Engineer: How does a small helical binder grip a patch of strands and loops where valines and prolines lie among charged and polar side chains? The target is a putative glycolipid-binding domain-containing protein from Paenibacillus, possibly just one domain of it.

Target sequence: MKRTAVWENNRTYGSELLEVTLSGTSLRAQSTLITLEDAVPLKIEYQLEAADGWMKRVHLEIPALNRSLYLESTPDHRWLDSDGEEALELAGAIEVDISCTPFTNSLPIRRIEWRLNRPEVCQMVYIKVPELTLHKVEQVYTLIEENNDCRSFEYSSPTYRATLEVDSDGLVKDYPGLFTRKY

Starting minibinder, 67 residues: RPLTPEEQANQMRGQLVEAYWRRQQEVAERGGDPGDMISLSELMAQADEPADNLDAMQAYLDAERAQ

Computed backbone of the complex, before any changes:
């Protein structure tokens, strides 16, 4: 099943066009972002390929900065870089969290069987854009409201708290203060 | 009306998460390595052990305050 989403960044000039194919236990995403970072225009492209809890391919490119990043994980949650070398510090993380998009929030939301008001700890690889630096982080999501058309989650990290709304596919509809869904 | 046991446990889990974030920030502010702490996943798994779950969670929160 194919979906298209457009998000606008609320903090700086920027927009994202995401195309994603959702297929049972897997997804494949392709996205393009156009941003101004410190008045520098950037085109950022990423591709993700995931199975249930397994990031088969993560690729980001920022041509203007001559930066790129490639990661993949194994079913036992080891992480390999573009040289095939294991990044041991990332071991145990399940999915990625890419700083410039709300799309990656959908990864744990679509994977976990949620119980109302029960917090779930998510182990993630945080990818900071445009630097493309990596850190293993823990984040907490709690389903706080659900109806036929959307779900609301509380999101928590050491420095940030938010309420997220997602659509029936688990794609973010509203991320207050950071992103607004335009399509 | 009083909370059900599951509602109480979830409220305590939320309190545990917030206490953990505070502790992690304190360790980082003092120049420590937060990686030396038990992970939040491990802490939540210990707090989710069966039987007397609420008592175990409260003991965790009390021990955190004593540090």

Analyst: Every structure and outcome here is a prediction, untested by experiment. On the binder's first helix, Asn10 meets target Asn117 and Arg118, Val17 rests on target Val140, and Glu18 pairs with target Arg161. Binder Trp21 covers target Glu138, Val140 and Ser156 through Pro158. On the second helix, Leu40 and Met44 lie against target Val121, Ser41 hydrogen-bonds to target Gln123 and Glu138, and Asp48 pairs with target Arg118.

Engineer: With that as the parent sequence, what does the mutation R13Y do?

Analyst: Predicted affinity falls sharply. Arg13, on the first helix, lies against target Pro119 and near the like charge of target Arg118. Tyrosine would remove that repulsion, yet the candidate has no reliable binding mode, and the contacts do not explain why.

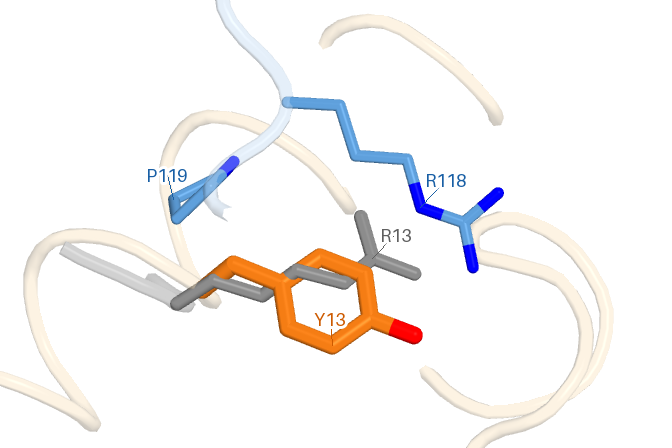
R13Y beside target Arg118 and Pro119, with the old side chain gray, the new one orange and target residues blue. In every panel, a dashed line is a polar contact in that particular model; a bond that most other predictions lack is treated as absent in the text.

Engineer: What about R13Y together with Q24Y, Q25L and A47F?

Analyst: Predicted affinity rises, and this becomes the parent sequence. Tyr13 lies against target Arg118 and Pro119. Further along that helix, Tyr24 and Leu25 settle onto target Pro158, which the glutamines only grazed. Phe47, on the second helix, makes no lasting contact. Binder Trp21 loses target Val140, and Asp48 loses its salt bridge. Covering proline with nonpolar surface plausibly helps, but no single mutation can take the credit.

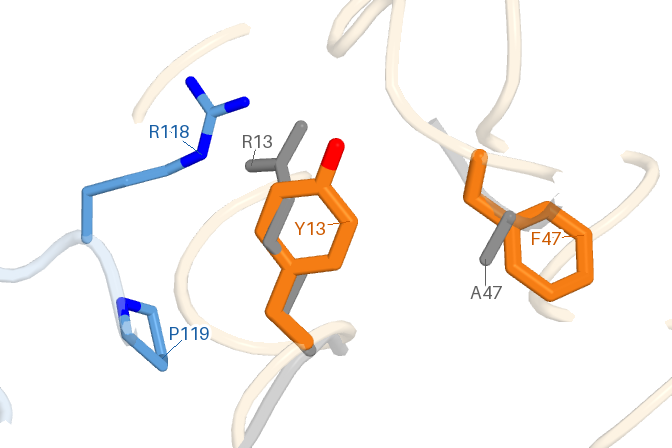
R13Y and A47F, with target Arg118 and Pro119.

Engineer: How does a candidate with E18P, Y24D, L25A and L40A fare?

Analyst: It is expected to hurt badly, and no convincing complex forms. The mutations remove the charge facing target Arg161 and shrink the side chains covering target Pro158 and Val121. Proline may also disrupt the first helix. Any of these could contribute.

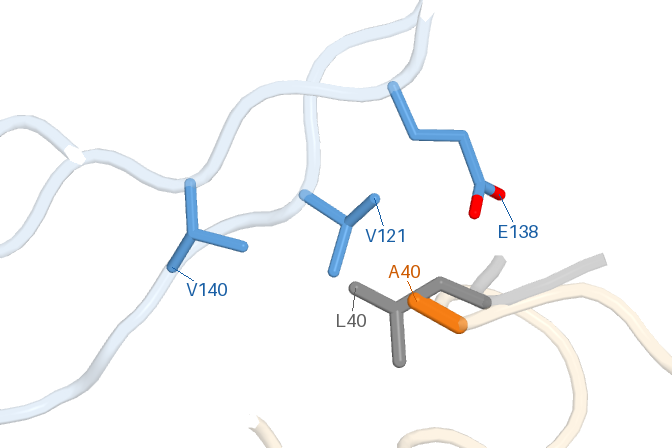
L40A near target Val121, Glu138 and Val140.

Engineer: And S39R with S41V?

Analyst: Predicted affinity falls steeply, leaving the binder's placement uncertain. Ser39, in the loop before the second helix, only brushes target Glu138. Ser41 hydrogen-bonds to target Gln123 and Glu138, and valine lacks the hydroxyl for those side-chain bonds. This pair cannot separate the two effects.

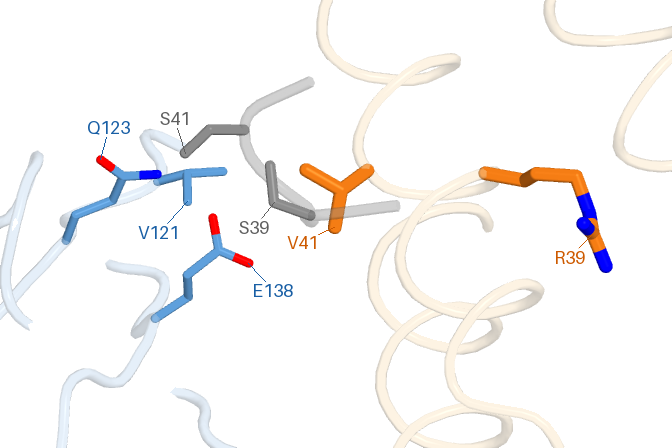
S41V and S39R laid onto the parent's pose, near target Val121, Gln123 and Glu138.

Engineer: What happens with L25I alone?

Analyst: Predicted affinity is essentially unchanged, so Leu25 stays. Isoleucine keeps the contact with target Pro158 and adds target Thr159 without evident benefit. Either aliphatic shape seems to serve here.

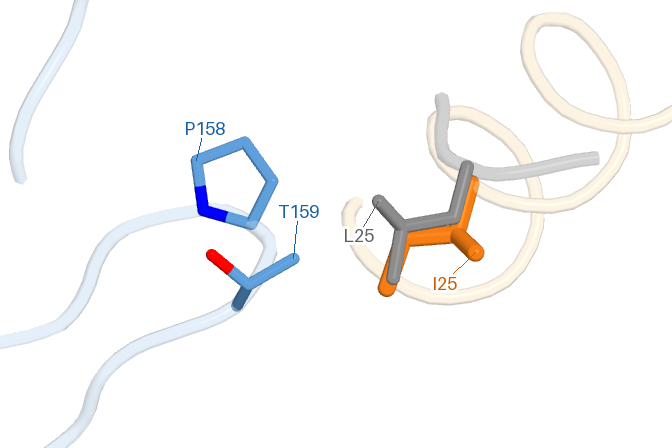
L25I beside target Pro158 and Thr159.

Engineer: Suppose Y24A is paired with S39R.

Analyst: That is expected to hurt greatly, with no dependable docking. Alanine removes the ring that covers target Pro158, while arginine adds bulk to the binder loop near target Glu138. The loss cannot be pinned on the missing ring.

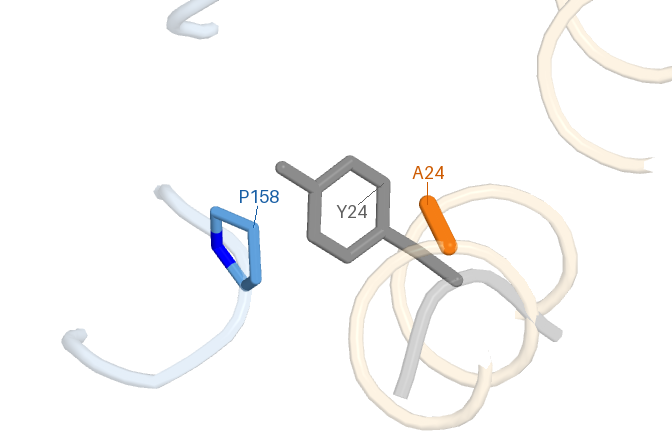
Y24A laid onto the parent's pose, beside target Pro158.

Engineer: What does Y13N do?

Analyst: Predicted affinity falls. Asparagine still reaches target Pro119 but gives up target Arg118, and a new salt bridge from binder Glu6 to target Arg115 does not compensate. An aromatic ring against arginine seems useful in this parent sequence, although R13Y alone is predicted to hurt the starting design.

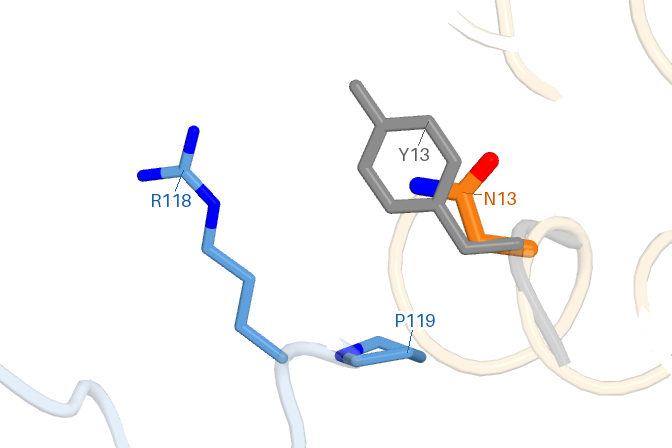
Y13N with target Arg118 and Pro119.

Engineer: And S39R by itself?

Analyst: Predicted affinity falls a long way, and the binder finds no settled position. Serine hardly engages target Glu138, and arginine might seem a natural partner for that acid, but perhaps the loop cannot accommodate it. This mutation alone could account for the losses alongside S41V and Y24A, so their own effects remain unknown.

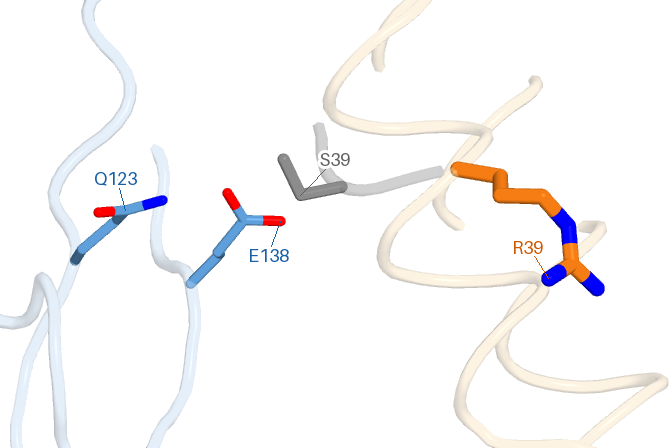
S39R laid onto the parent's pose, near target Gln123 and Glu138.

Engineer: How about E6D, V17I, E18A and L40R?

Analyst: Together they are expected to hurt severely, and no trustworthy complex emerges. Glu6, early in the first helix, only skims target Arg115. Isoleucine adds bulk over target Val140, alanine cannot pair with target Arg161, and arginine brings charge to the nonpolar target Val121. The latter two look costly, though neither is isolated.

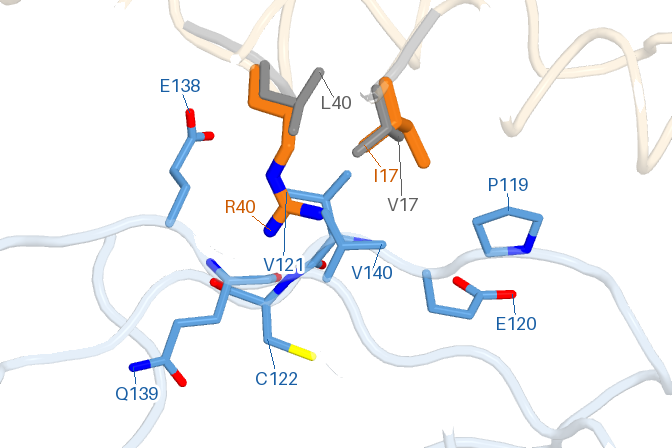
L40R and V17I laid onto the parent's pose, with target residues including Val121, Glu138 and Val140.

Engineer: What comes of V17M and L40F?

Analyst: A large fall in predicted affinity, with no clear binding mode. In the parent sequence, Val17 sits on target Val140 and Leu40 on target Val121. Both replacements remain hydrophobic but are larger, suggesting that at least one site is sensitive to size or shape.

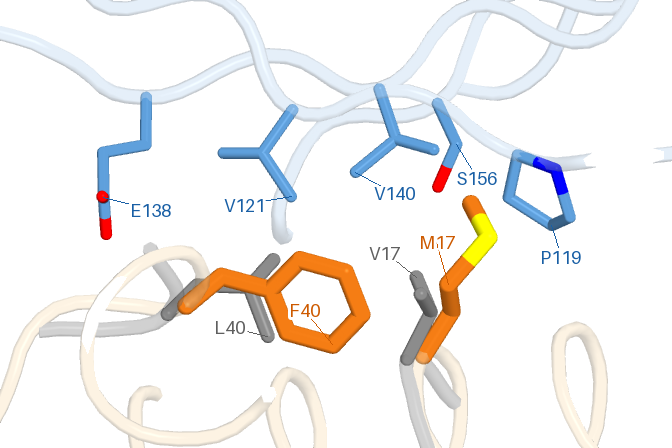
L40F and V17M laid onto the parent's pose, with target residues including Val121 and Val140.

Engineer: Consider E6Y, Y20N, L25W and L40Y.

Analyst: Predicted affinity falls heavily, and the placement is unreliable. Binder Glu6 and Tyr20, both on the first helix, only graze target Arg115 and Glu138 respectively. The leucines cover target Pro158 and Val121, where large rings may fit poorly, but the causes are entangled.

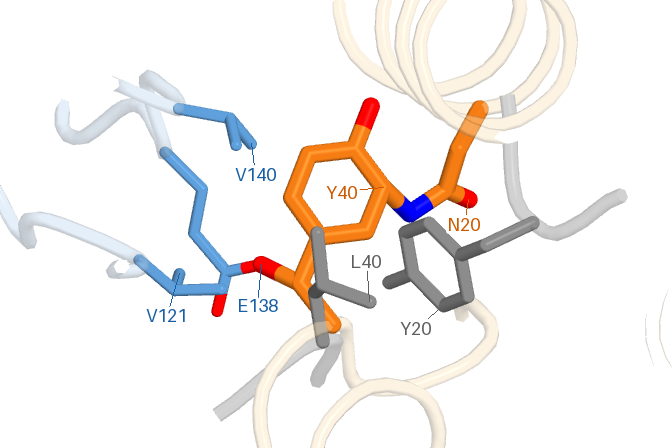
L40Y and Y20N near target Val121, Glu138 and Val140.

Engineer: What if the only mutation is L40I?

Analyst: It is expected to hurt. Isoleucine keeps the contact with target Val121 and the backbone hydrogen bond to target Glu138, and now also presses against that glutamate. Binder Trp21 meanwhile trades target Glu138 for Val140. Branching nearer the backbone may disturb how these neighbours fit together.

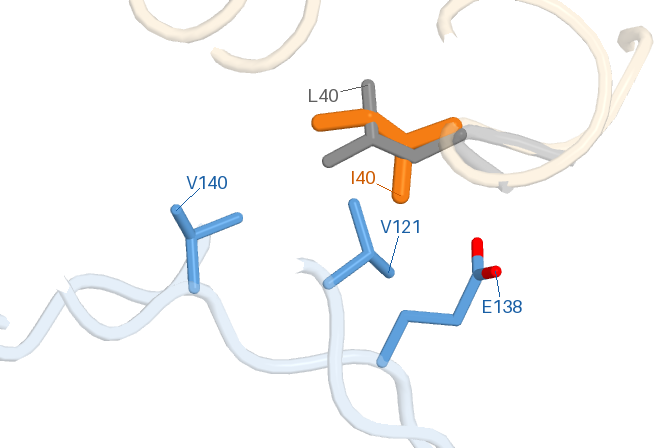
L40I with target Val121, Glu138 and Val140.

Engineer: How do E18Y, L25F, S39R and D48L do together?

Analyst: Predicted affinity falls sharply, without a credible bound arrangement. Tyrosine cannot keep the salt bridge to target Arg161, and phenylalanine enlarges the side chain on target Pro158. Binder Asp48 has no stable contact to lose. Since S39R is damaging alone, this says little about the others.

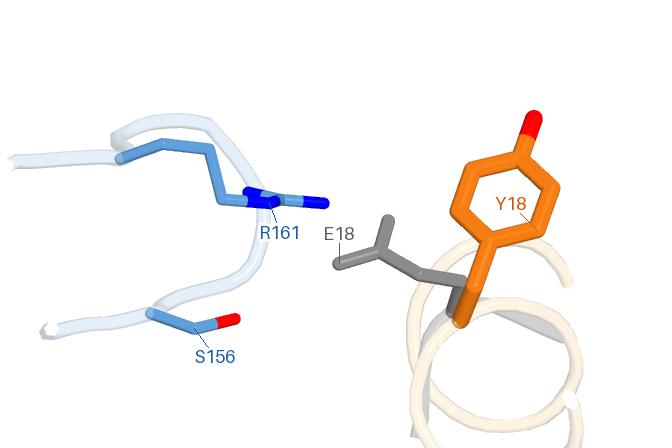
E18Y laid onto the parent's pose, near target Ser156 and Arg161.

Engineer: And W21S with L40W?

Analyst: The pair is expected to hurt a great deal, and no well-defined complex remains. Trp21 spans target Glu138, Ser156, Ser157 and Pro158 and hydrogen-bonds to Ser156. Serine cannot cover that area, while tryptophan at binder position 40 may crowd target Val121. Either could be responsible.

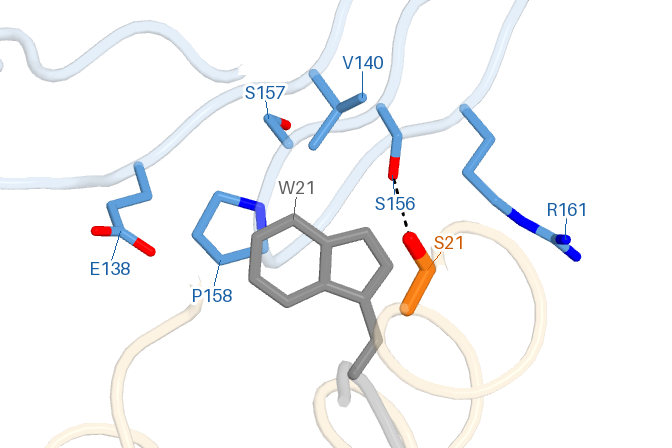
W21S with target Glu138, Val140, Ser156, Ser157, Pro158 and Arg161.

Engineer: What does E64F do?

Analyst: Predicted affinity rises, and the mutation joins the parent sequence. Position 64 is on the binder's third helix, where neither glutamate nor phenylalanine makes a lasting target contact. The interface contacts do not explain the gain.

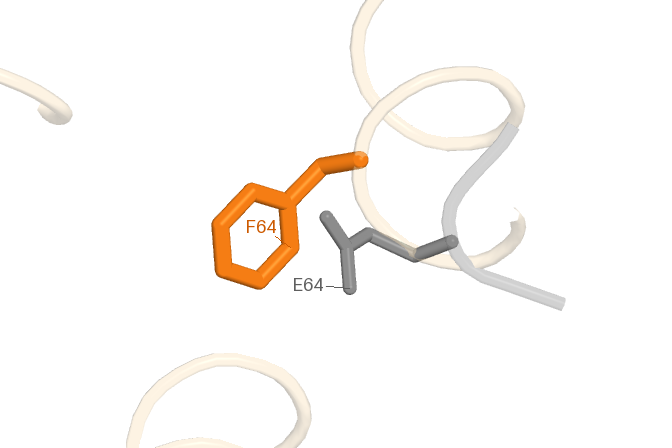
E64F with the old binder laid onto the new pose and no target residue close enough to draw.

Engineer: From there, what about N10Y, V17F, E18W and S39N?

Analyst: Predicted affinity falls far below the parent's, with no secure placement. Binder Asn10 hydrogen-bonds to target Arg118 and the backbone of target Leu116, a geometry tyrosine is unlikely to copy. The candidate also adds bulk over target Val140, removes the charge facing target Arg161 and alters the loop serine, so the blame cannot be assigned.

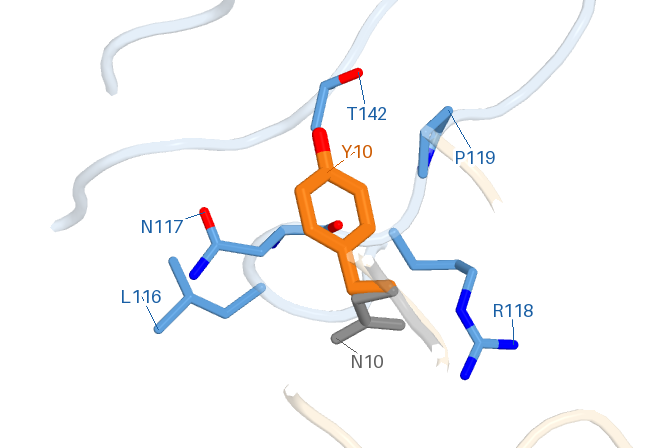
N10Y laid onto the parent's pose, with target residues including Leu116, Asn117 and Arg118.

Engineer: How does E6D with Y24F turn out?

Analyst: It is expected to hurt substantially, and the binder docks differently. Asp6 loses the glutamate's faint contacts with target Arg115 and Arg118. Phe24 leaves target Pro158 for the target's own Tyr13, Ile34, Thr35, Leu36 and Pro41. Losing the hydroxyl might favor that hydrophobic patch, but E6D could contribute too.

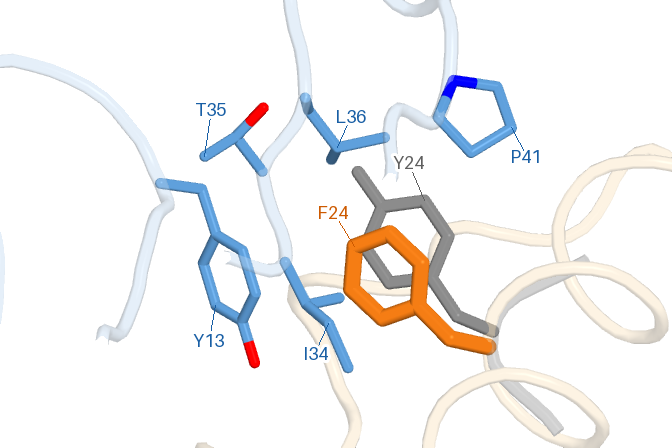
Y24F with the old binder laid onto the new pose, among target Tyr13, Ile34, Thr35, Leu36 and Pro41.

Engineer: And G14A with Y60F?

Analyst: These are expected to help, and both are kept. Ala14, like the glycine, only brushes target Pro119, and position 60 on the third helix has no persistent target contact either way. A salt bridge appears between Asp52, in a binder loop, and target Arg118. Alanine may steady the first helix, though neither mutation is isolated.

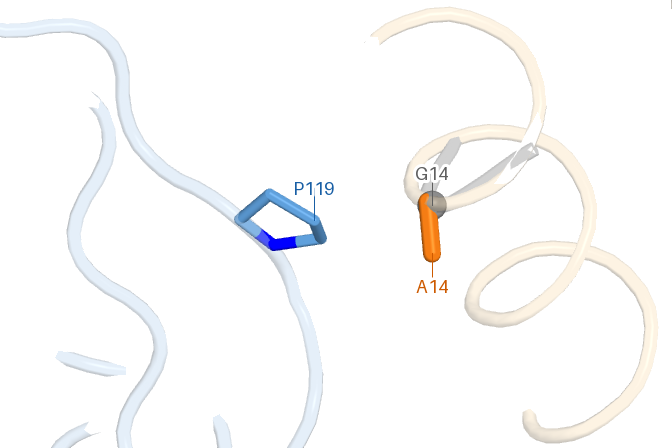
G14A beside target Pro119.

Engineer: Which candidate is best overall?

Analyst: That one, carrying R13Y, G14A, Q24Y, Q25L, A47F, Y60F and E64F. Its interface is modelled with confidence, and its predicted affinity is far above the starting design's.

Final sequence: RPLTPEEQANQMYAQLVEAYWRRYLEVAERGGDPGDMISLSELMAQFDEPADNLDAMQAFLDAFRAQ

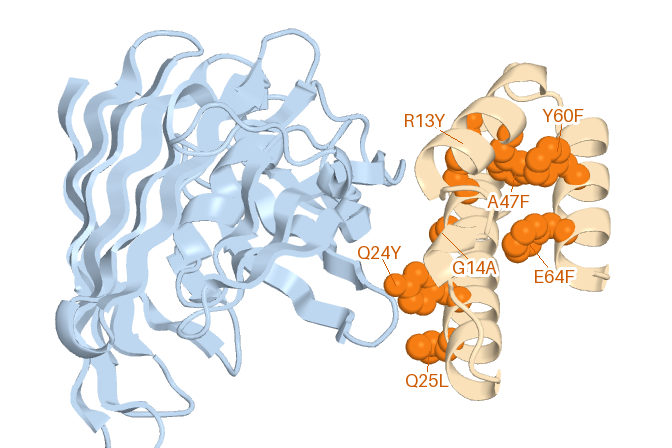
The final complex, with the target pale blue, the binder pale orange and side chains that differ from the start as orange spheres.

Engineer: So what does this target want from a binder?

Analyst: The predictions favor a closely fitted nonpolar centre: binder Val17 on target Val140, Leu40 and Met44 on target Val121, and Trp21 across target Val140 and Ser156 through Pro158. Binder Tyr24 and either leucine or isoleucine at 25 cover that proline. Binder Tyr13 suits target Arg118 and Pro119, though only in the company of other mutations.

Polar partners surround this centre. Binder Asn10 hydrogen-bonds to target Leu116 and Arg118, and Ser41 to target Glu138, while binder Glu18 and Asp52 pair with target Arg161 and Arg118. Most of these roles are read from the modelled contacts, without a single mutation to confirm them.

The predictions argue against arginine at binder position 39, isoleucine at 40 and asparagine in place of Tyr13. Less directly, they discourage enlarging Val17 or Leu40, removing Glu18's charge, or replacing Trp21 or Tyr24. Positions away from the interface deserve attention too, since E64F raises predicted affinity without any stable target contact.